# Reading a minibinder's interface with an NlpE-like protein

The target is an NlpE-like protein from Flavobacteriaceae: MKKNTLLLLILIFTISCNLSNDCGECFTPPRQFNFDFVDKDTEENLFVNDTFDKDAVTVFDENDEDVNFQMVFYNEKYILSIAEIGWNTEPKTYTIKLSDDVLIVFELDMSTVSSDCCTYFEVENFTLQTYEHTESPTTGIIQVKI

The starting design is a 73-residue minibinder: SEQAAISKISEIIFILQNKIQKRLSKEELEILYEIADSAQKYAEENIEKEKVSNQLKLLERIIGTLKQRIANQ

Computed backbone of the complex, before any changes:
């Protein structure tokens, strides 16, 4: 076989291997941020015991723009779920207003990473001011002690 | 009871959402797919659709994500 024909076959073989690894469109939605607000002494959910009014809660960003959230009833508790903030890749500060006197302020910084032909969103920084918090390794629910 | 079943389905959804944020092996993805598929089928077969409409929507999105990730392994 001519030398150019062999080189062409090698190039075709290389291209065929790459085609076997062709990636379709793939991305994983970012994490939802789910909060369980509890009494620091009793760990009782502060919406179930009526310390906070679930219908009076607001969430907003650093520009005072409203952030969509849901109150989710789960395991006899109300969980505050924020689904939309994980899409932003710029550092942002958010406030959850539980009452006129109680503000939960946190900073969130997300980034994107490509792996396994998919795009993922990762948390670069999550910093919650004032109140102690823990994250469930199983559900990812963030318990905030007030 | 039906309320307990709905609560358990919601717990499974929270667990799945937390796990699918992470890098996982193909085997792990297939296990999560089977869990999600089983939860969806149980809800469809045993609970009034109106009572679990949000859970079914979330499970459909989770299943779709898992299928994409499995196919890209």
């Amino acid at each position: 076989m001519k030398k150019n024909t062999l080189l062409l076959l090698i190039l075709i073989f290389t291209i065929s291997c790459n085609l076997s690894n062709d990636c379709g469109e793939c991305f994983t939605p970012p994490r939802q941020f789910n909060f369980d607000f509890v009494d620091k002494d009793t760990e009782e959910n502060l919406f179930v015991n009526d310390t906070f009014d679930k219908d009076a809660v607001t969430v907003f960003d650093e520009n005072d723009e409203d952030v969509n959230f849901q109150m989710v009833f789960y395991n006899e508790k109300y969980i505050l779920s924020i689904a939309e903030i994980g899409w932003n890749t710029e550092p942002k500060t958010y406030t959850i207003k539980l009452s006129d006197d109680v503000l939960i302020v946190f900073e969130l910084d997300m980034s994107t990473v490509s792996s396994d032909c998919c795009t993922y969103f990762e948390v670069e920084n999550f910093t919650l001011q004032t109140y102690e918090h823990t994250e469930s390794p199983t559900t990812g629910i963030i318990q905030v002690k007030i | 009871s039906e309320q307990a079943a709905i609560s358990k389905i919601s717990e499974i959804i929270f667990i799945l959402q937390n796990k699918i944020q992470k890098r996982l092996s193909k085997e792990e993805l297939e296990i999560l797919y089977e869990i999600a598929d089983s939860a969806q089928k149980y809800a469809e077969e045993n609970i009034e659709k109106e009572k679990v409409s949000n859970q079914l929507k979330l499970l459909e999105r989770i299943i779709g994500t898992l299928k994409q990730r499995i196919a890209n392994q």

Binder helix 1 lies across target strand residues N34, V72, Y74 and I141, and meets the target loops at P137–T139 and P29–Q32. The binder loop after this helix reaches target S115, while helix 3 rests against target E25–P29, C117, C118 and Y120.

All structures and outcomes here are computed, and none has been measured in a laboratory. Each round mutates the working design, meaning the best variant so far, and its mutations are kept only if they improve on that design.

## Helix 1 and the surrounding polar contacts

Round 1 tries N18E+R23E+R69E. Binder N18 hydrogen-bonds to the backbone of target P137 and T138, while the two arginines bond to target S115 and Y120, respectively. The combination is predicted to be deleterious. No reliable pose emerges, but glutamate cannot donate these hydrogen bonds, which may explain the loss.

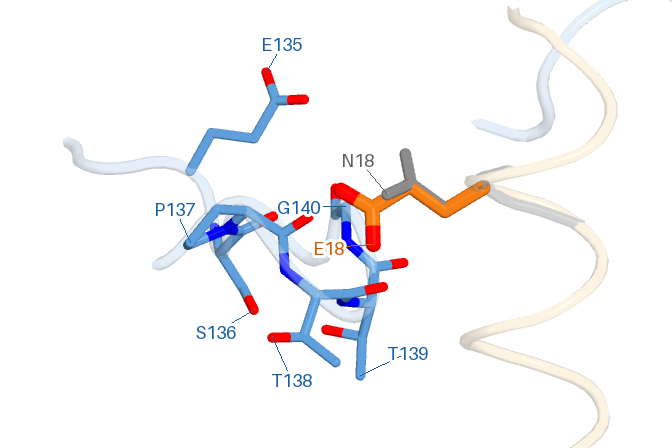
N18E, overlaid on the earlier pose near target P137, T138 and T139, with the old side chain gray, the new one orange and target residues blue. These views use one predicted model apiece and draw its polar contacts as dashes; the text follows the consensus of the predictions, so the two can differ.

Round 2 makes F14H, changing a ring that sits against target N34, V72, Y74, T139 and I141. The predicted effect is strongly deleterious, and the binder's placement becomes uncertain. Histidine is smaller and more polar, so it probably suits this largely nonpolar patch poorly.

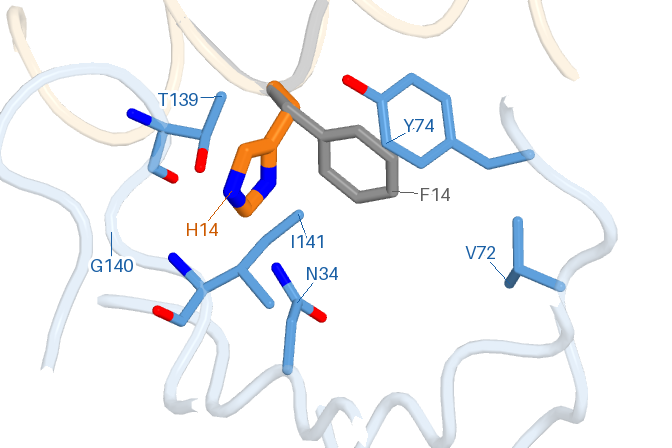
F14H on the earlier pose, among target N34, V72, Y74, T139 and I141.

Round 3, F14V+R69L, alters the same ring along with the arginine bonded to target Y120. This pair is predicted to be deleterious. Without a dependable pose, lost aromatic surface and a lost hydrogen bond are both plausible causes.

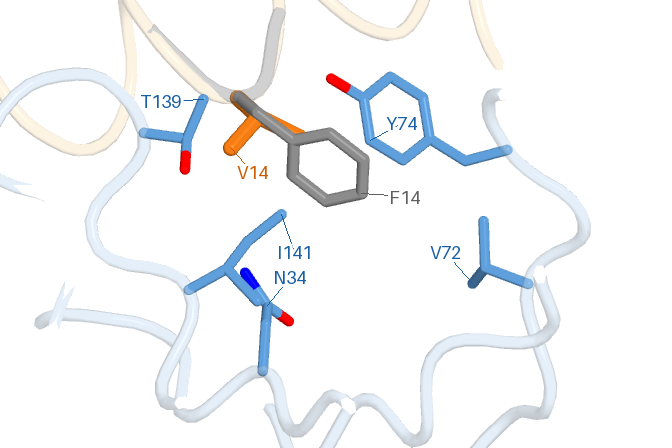
F14V on the earlier pose, facing target V72, Y74 and I141.

In round 4, S7H+Q21L replaces two residues that bond to target backbone, the serine at N75 and the glutamine at P29 and R31. The prediction is deleterious, with no clear binding geometry. Leucine's side chain cannot hydrogen-bond and histidine may not fit where serine does, so either could be responsible.

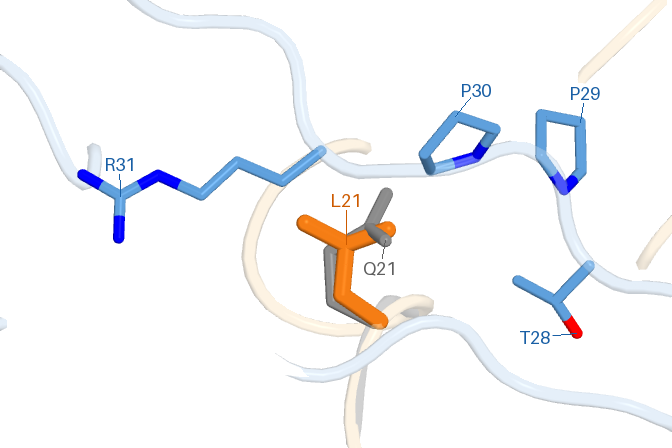
Q21L on the earlier pose, beside target T28 through R31.

Round 5 combines F14H+N18Y+R23E, at positions touching the target's Y74 patch, P137–T139 loop and S115, respectively. Together they are predicted to be deleterious. The pose is unresolved, so contacts cannot explain why the penalty is milder than for F14H alone.

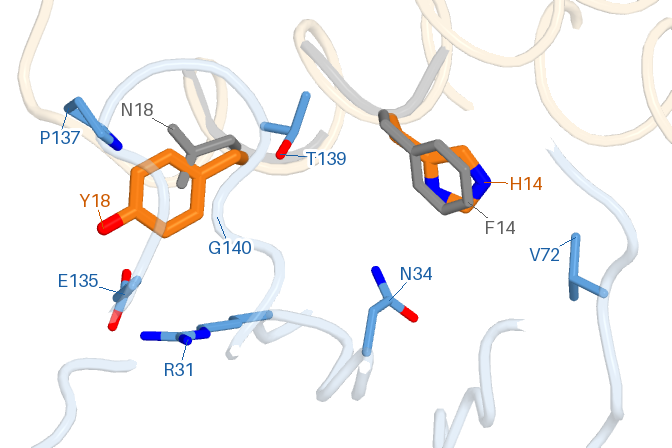
F14H+N18Y on the earlier pose, with target N34, V72, P137 and T139.

Round 6 makes S10Q, where the serine only grazes target Y74. This mutation is predicted to be strongly beneficial, and it enters the working design. Glutamine lies against both target V72 and Y74, suggesting that its extra length fills space that serine leaves open. Even a polar side chain can offer packing surface through its methylene groups.

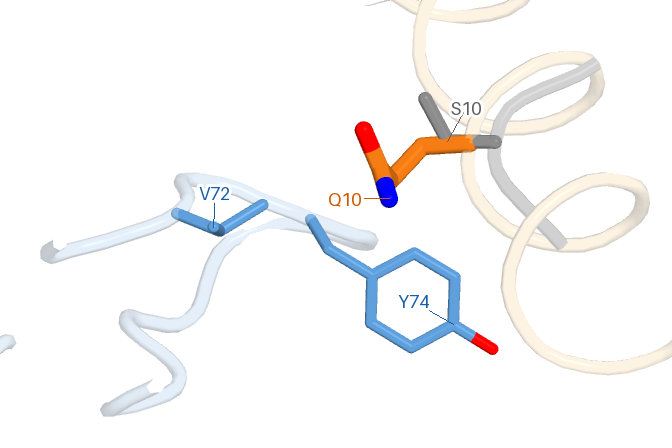
S10Q beside target V72 and Y74.

Round 7 tests S7T+Q17Y+R23Y. The serine bonds to target N75 and the glutamine touches target Q32. In the working design, binder R23 bonds to target S115, forms a salt bridge with D116 and leans on Y120. The set is predicted to be strongly deleterious. No trustworthy pose results, although added bulk or the lost salt bridge might contribute.

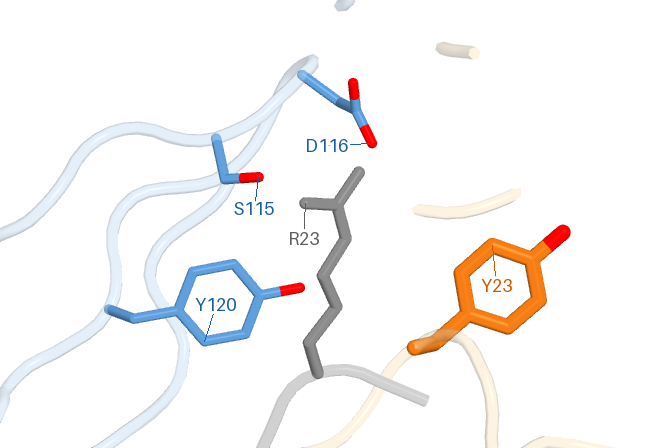
R23Y on the earlier pose, near target S115, D116 and Y120.

## The middle of helix 1

Round 8 makes F14I, replacing a ring that now contacts target N34, Y74, I79, T139 and I141. Isoleucine is predicted to be strongly deleterious. It keeps only target Y74, T139 and I141, the binder shifts, and binder Q17 leaves target Q32. Hydrophobicity alone seems insufficient, and the patch probably needs the reach and flat face of a ring.

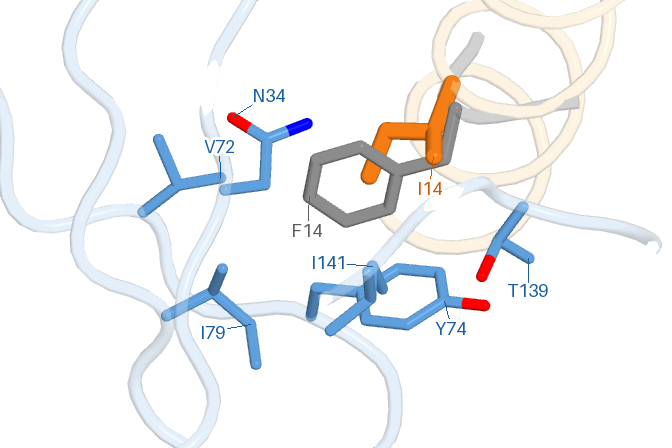
F14I among target N34, Y74, I79, T139 and I141.

Round 9, N18S, shortens the residue bonded to the backbone of target P137 and T138. The change is predicted to be deleterious. Serine still touches target T139 but makes neither bond, probably because it cannot reach. New contacts elsewhere, with target T28 and P29, apparently do not compensate.

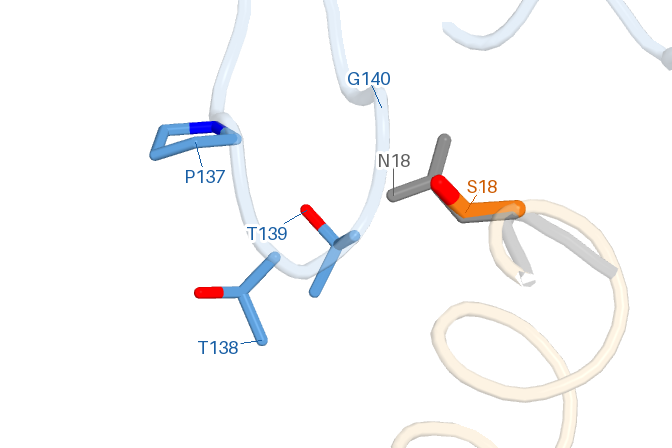
N18S at target P137 through G140, with the old binder overlaid on the new pose.

## Helix 3 and the flanks of helix 1

Round 10 pairs E11K+R69L. The glutamate rests on target Y74, and the arginine lies against and bonds to target Y120. The predicted result is strongly deleterious. Lysine retains the target Y74 contact, while leucine touches target T28, C118 and Y120 without a hydrogen bond. That missing bond or the charge reversal at binder position 11 could be the cost.

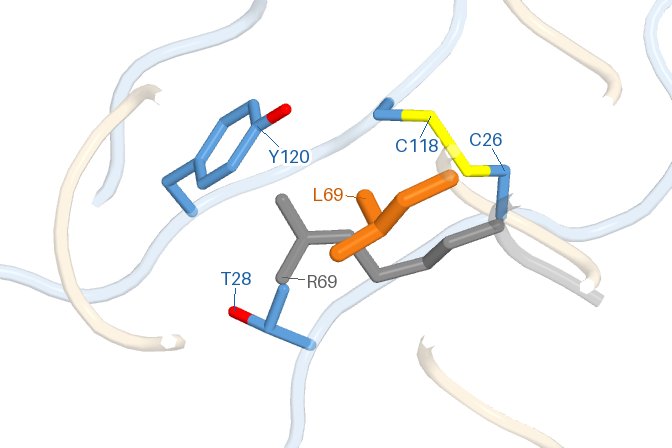
R69L amid target C26, T28, C118 and Y120.

Round 11 introduces Q21K+R23Y+T65V. The glutamine touches target R31, the arginine target S115, D116 and Y120, and the threonine target P29. This trio is predicted to be strongly deleterious. Lysine gains a salt bridge to target E135 but sits near the positive charge of target R31. Tyrosine merely rests on target D116, and valine keeps the threonine's contact. Charge repulsion and the arginine's lost polar bonds are the likeliest causes.

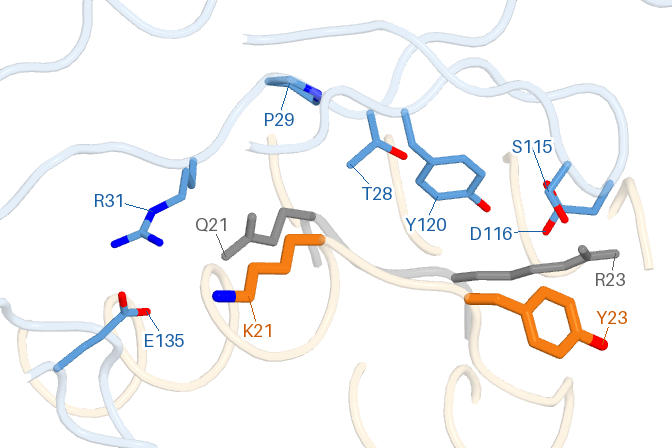
Q21K+R23Y with target R31, S115, D116, Y120 and E135.

Round 12 makes N72W, where the asparagine skims target C23, E25, C26 and C117. The mutation is predicted to be neutral and is not kept. Tryptophan spreads over target D22, C23, G24 and C26, while other contacts come and go, including the loss of binder T65 against target P29. The gains and losses may simply cancel.

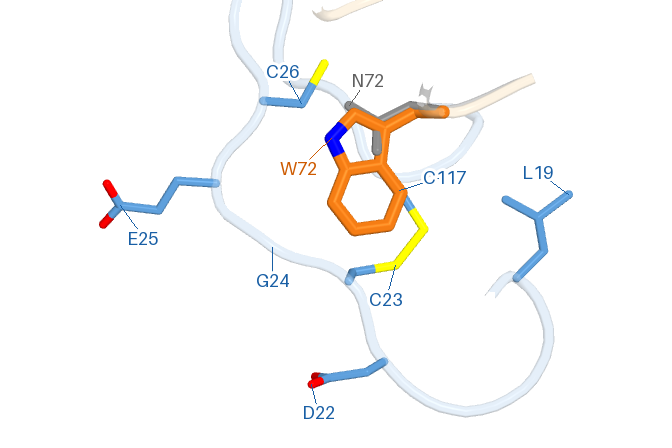
N72W near target D22 through C26, with the old binder overlaid on the new pose.

Round 13, E11Q+Q21D, changes residues resting on target Y74 and R31, respectively. The pair is predicted to be strongly deleterious. Binder Q11 keeps its contact, but D21 hardly reaches the target. Aspartate may be too short to benefit from the opposite charge of target R31, though E11Q could share the blame.

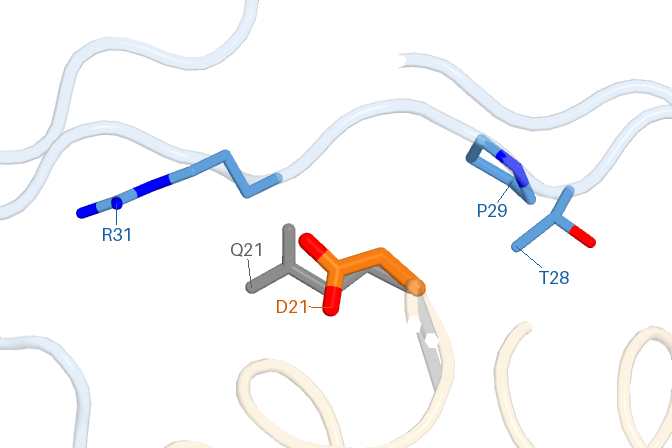
Q21D opposite target T28, P29 and R31.

## The binder loop and the face of helix 1

Round 14 tries I20L+R23K. The isoleucine brushes target T28, and the arginine engages target S115, D116 and Y120. The prediction is beneficial, so both mutations join the working design. Leucine remains peripheral, and lysine keeps only the salt bridge to target D116. Elsewhere, binder Q21 gains a bond to the backbone of target R31 and binder R69 gains one to target T28, while helix 1 loses some packing. The benefit may be indirect and cannot be assigned to either mutation.

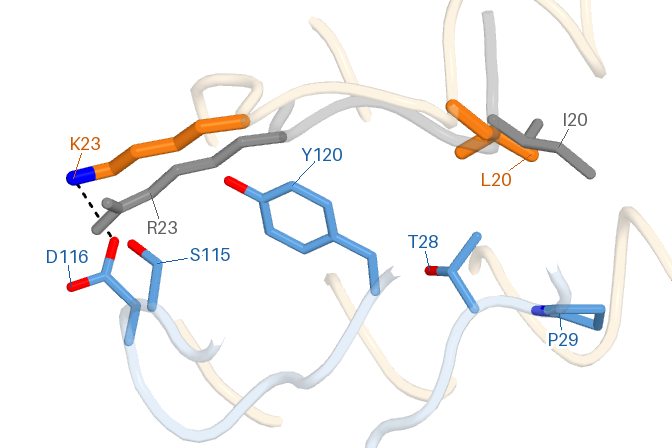
I20L+R23K with target T28, S115, D116 and Y120.

In round 15, E11V+Q21W replaces the glutamate on target Y74 and the glutamine bonded to target R31. These mutations are predicted to be strongly deleterious, leaving no well-defined pose. Tryptophan may crowd the target loop, and valine is generally less favorable in a helix.

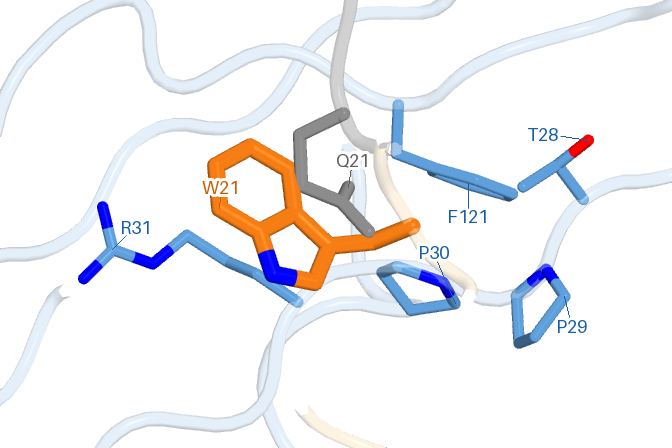
Q21W beside target P29, P30, R31 and F121.

Round 16 tests E11P+F14E. Both original residues touch target Y74, and the ring also meets target N34, T139 and I141. The predicted effect is strongly deleterious. Proline stays against target Y74, and the new glutamate bonds to that tyrosine and touches target I141, but loses N34 and T139. Placing a charge on this patch is probably costly, and proline may distort the helix.

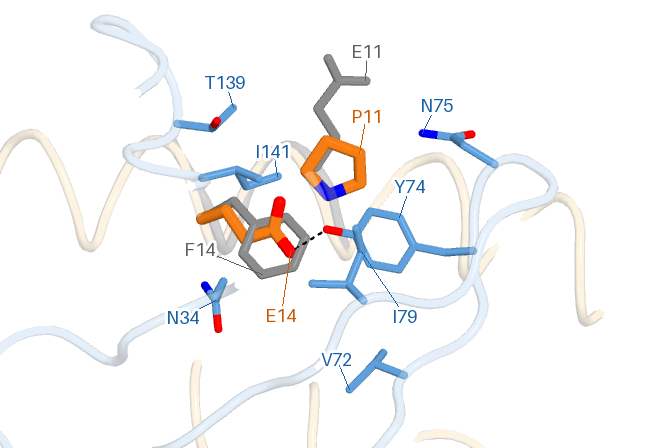
E11P+F14E facing target N34, Y74, T139 and I141.

Round 17 makes Q17A+K23Y. The glutamine now has only a glancing contact with target Q32, while the lysine pairs with target D116. This variant is predicted to be strongly deleterious and cannot be placed reliably. Every variant with tyrosine at binder position 23 has fared badly, which makes it a suspect, although it has always come with other mutations.

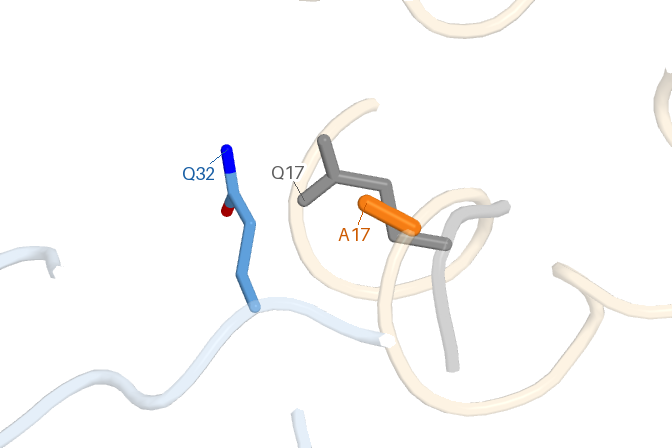
Q17A next to target Q32.

Round 18 combines F14Y+K23P+R61V. The ring occupies the target's Y74 patch, the lysine pairs with target D116, and the arginine has no consistent target partner. The combination is predicted to be beneficial and becomes the working design. Tyrosine preserves the ring's contacts, proline trades the salt bridge for packing against target Y120, and valine just reaches target P29. Binder R69 also regains its bond and packing with target Y120. A stiffer loop might help organize this corner, but no mutation can be credited individually.

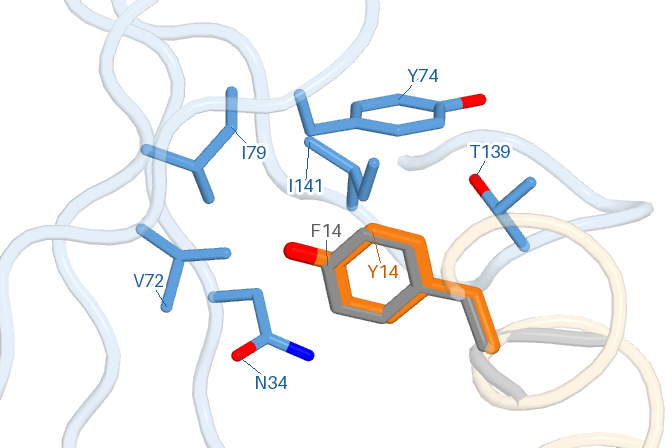
F14Y among target N34, Y74, T139 and I141.

## The whole interface

The best design overall carries S10Q+F14Y+I20L+R23P+R61V, has a confidently modelled interface and is predicted to be far better than the start: SEQAAISKIQEIIYILQNKLQKPLSKEELEILYEIADSAQKYAEENIEKEKVSNQLKLLEVIIGTLKQRIANQ

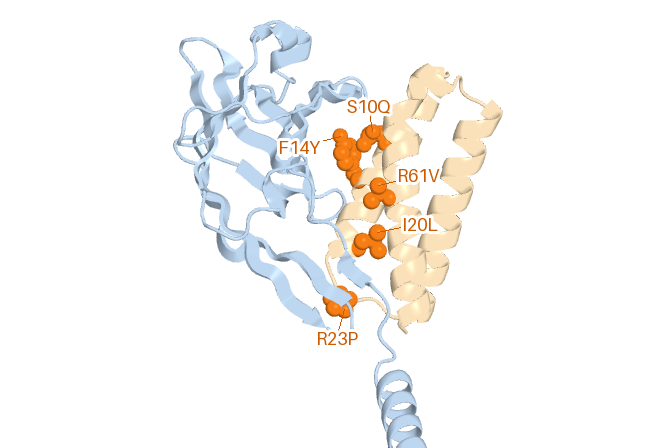
The final complex, with the target pale blue, the binder pale orange and side chains that differ from the start as orange spheres.

On helix 1, the predictions favor phenylalanine or tyrosine at binder position 14, against target N34, Y74, T139 and I141. They also favor glutamine at binder position 10 to reach target V72 and Y74, and asparagine at 18 to bond to the backbone of target P137 and T138. Single mutations show that these three positions matter, and argue against histidine or isoleucine at 14 and serine at 10 or 18.

The remaining preferences rest mostly on combined mutations and are less certain. The predictions favor keeping binder S7 and E11 beside target N75 and Y74, binder Q21 for the backbone of target R31, and binder R69 for target T28 and Y120. Binder position 23 accepts arginine, lysine or proline, so its salt bridge appears dispensable, whereas tyrosine and glutamate occur there only in poorer variants. Extra bulk at binder position 72 brings no predicted gain. Overall, the predictions favor aromatic packing flanked by hydrogen-bond donors of suitable length, and disfavor variants that make those donors acidic or nonpolar.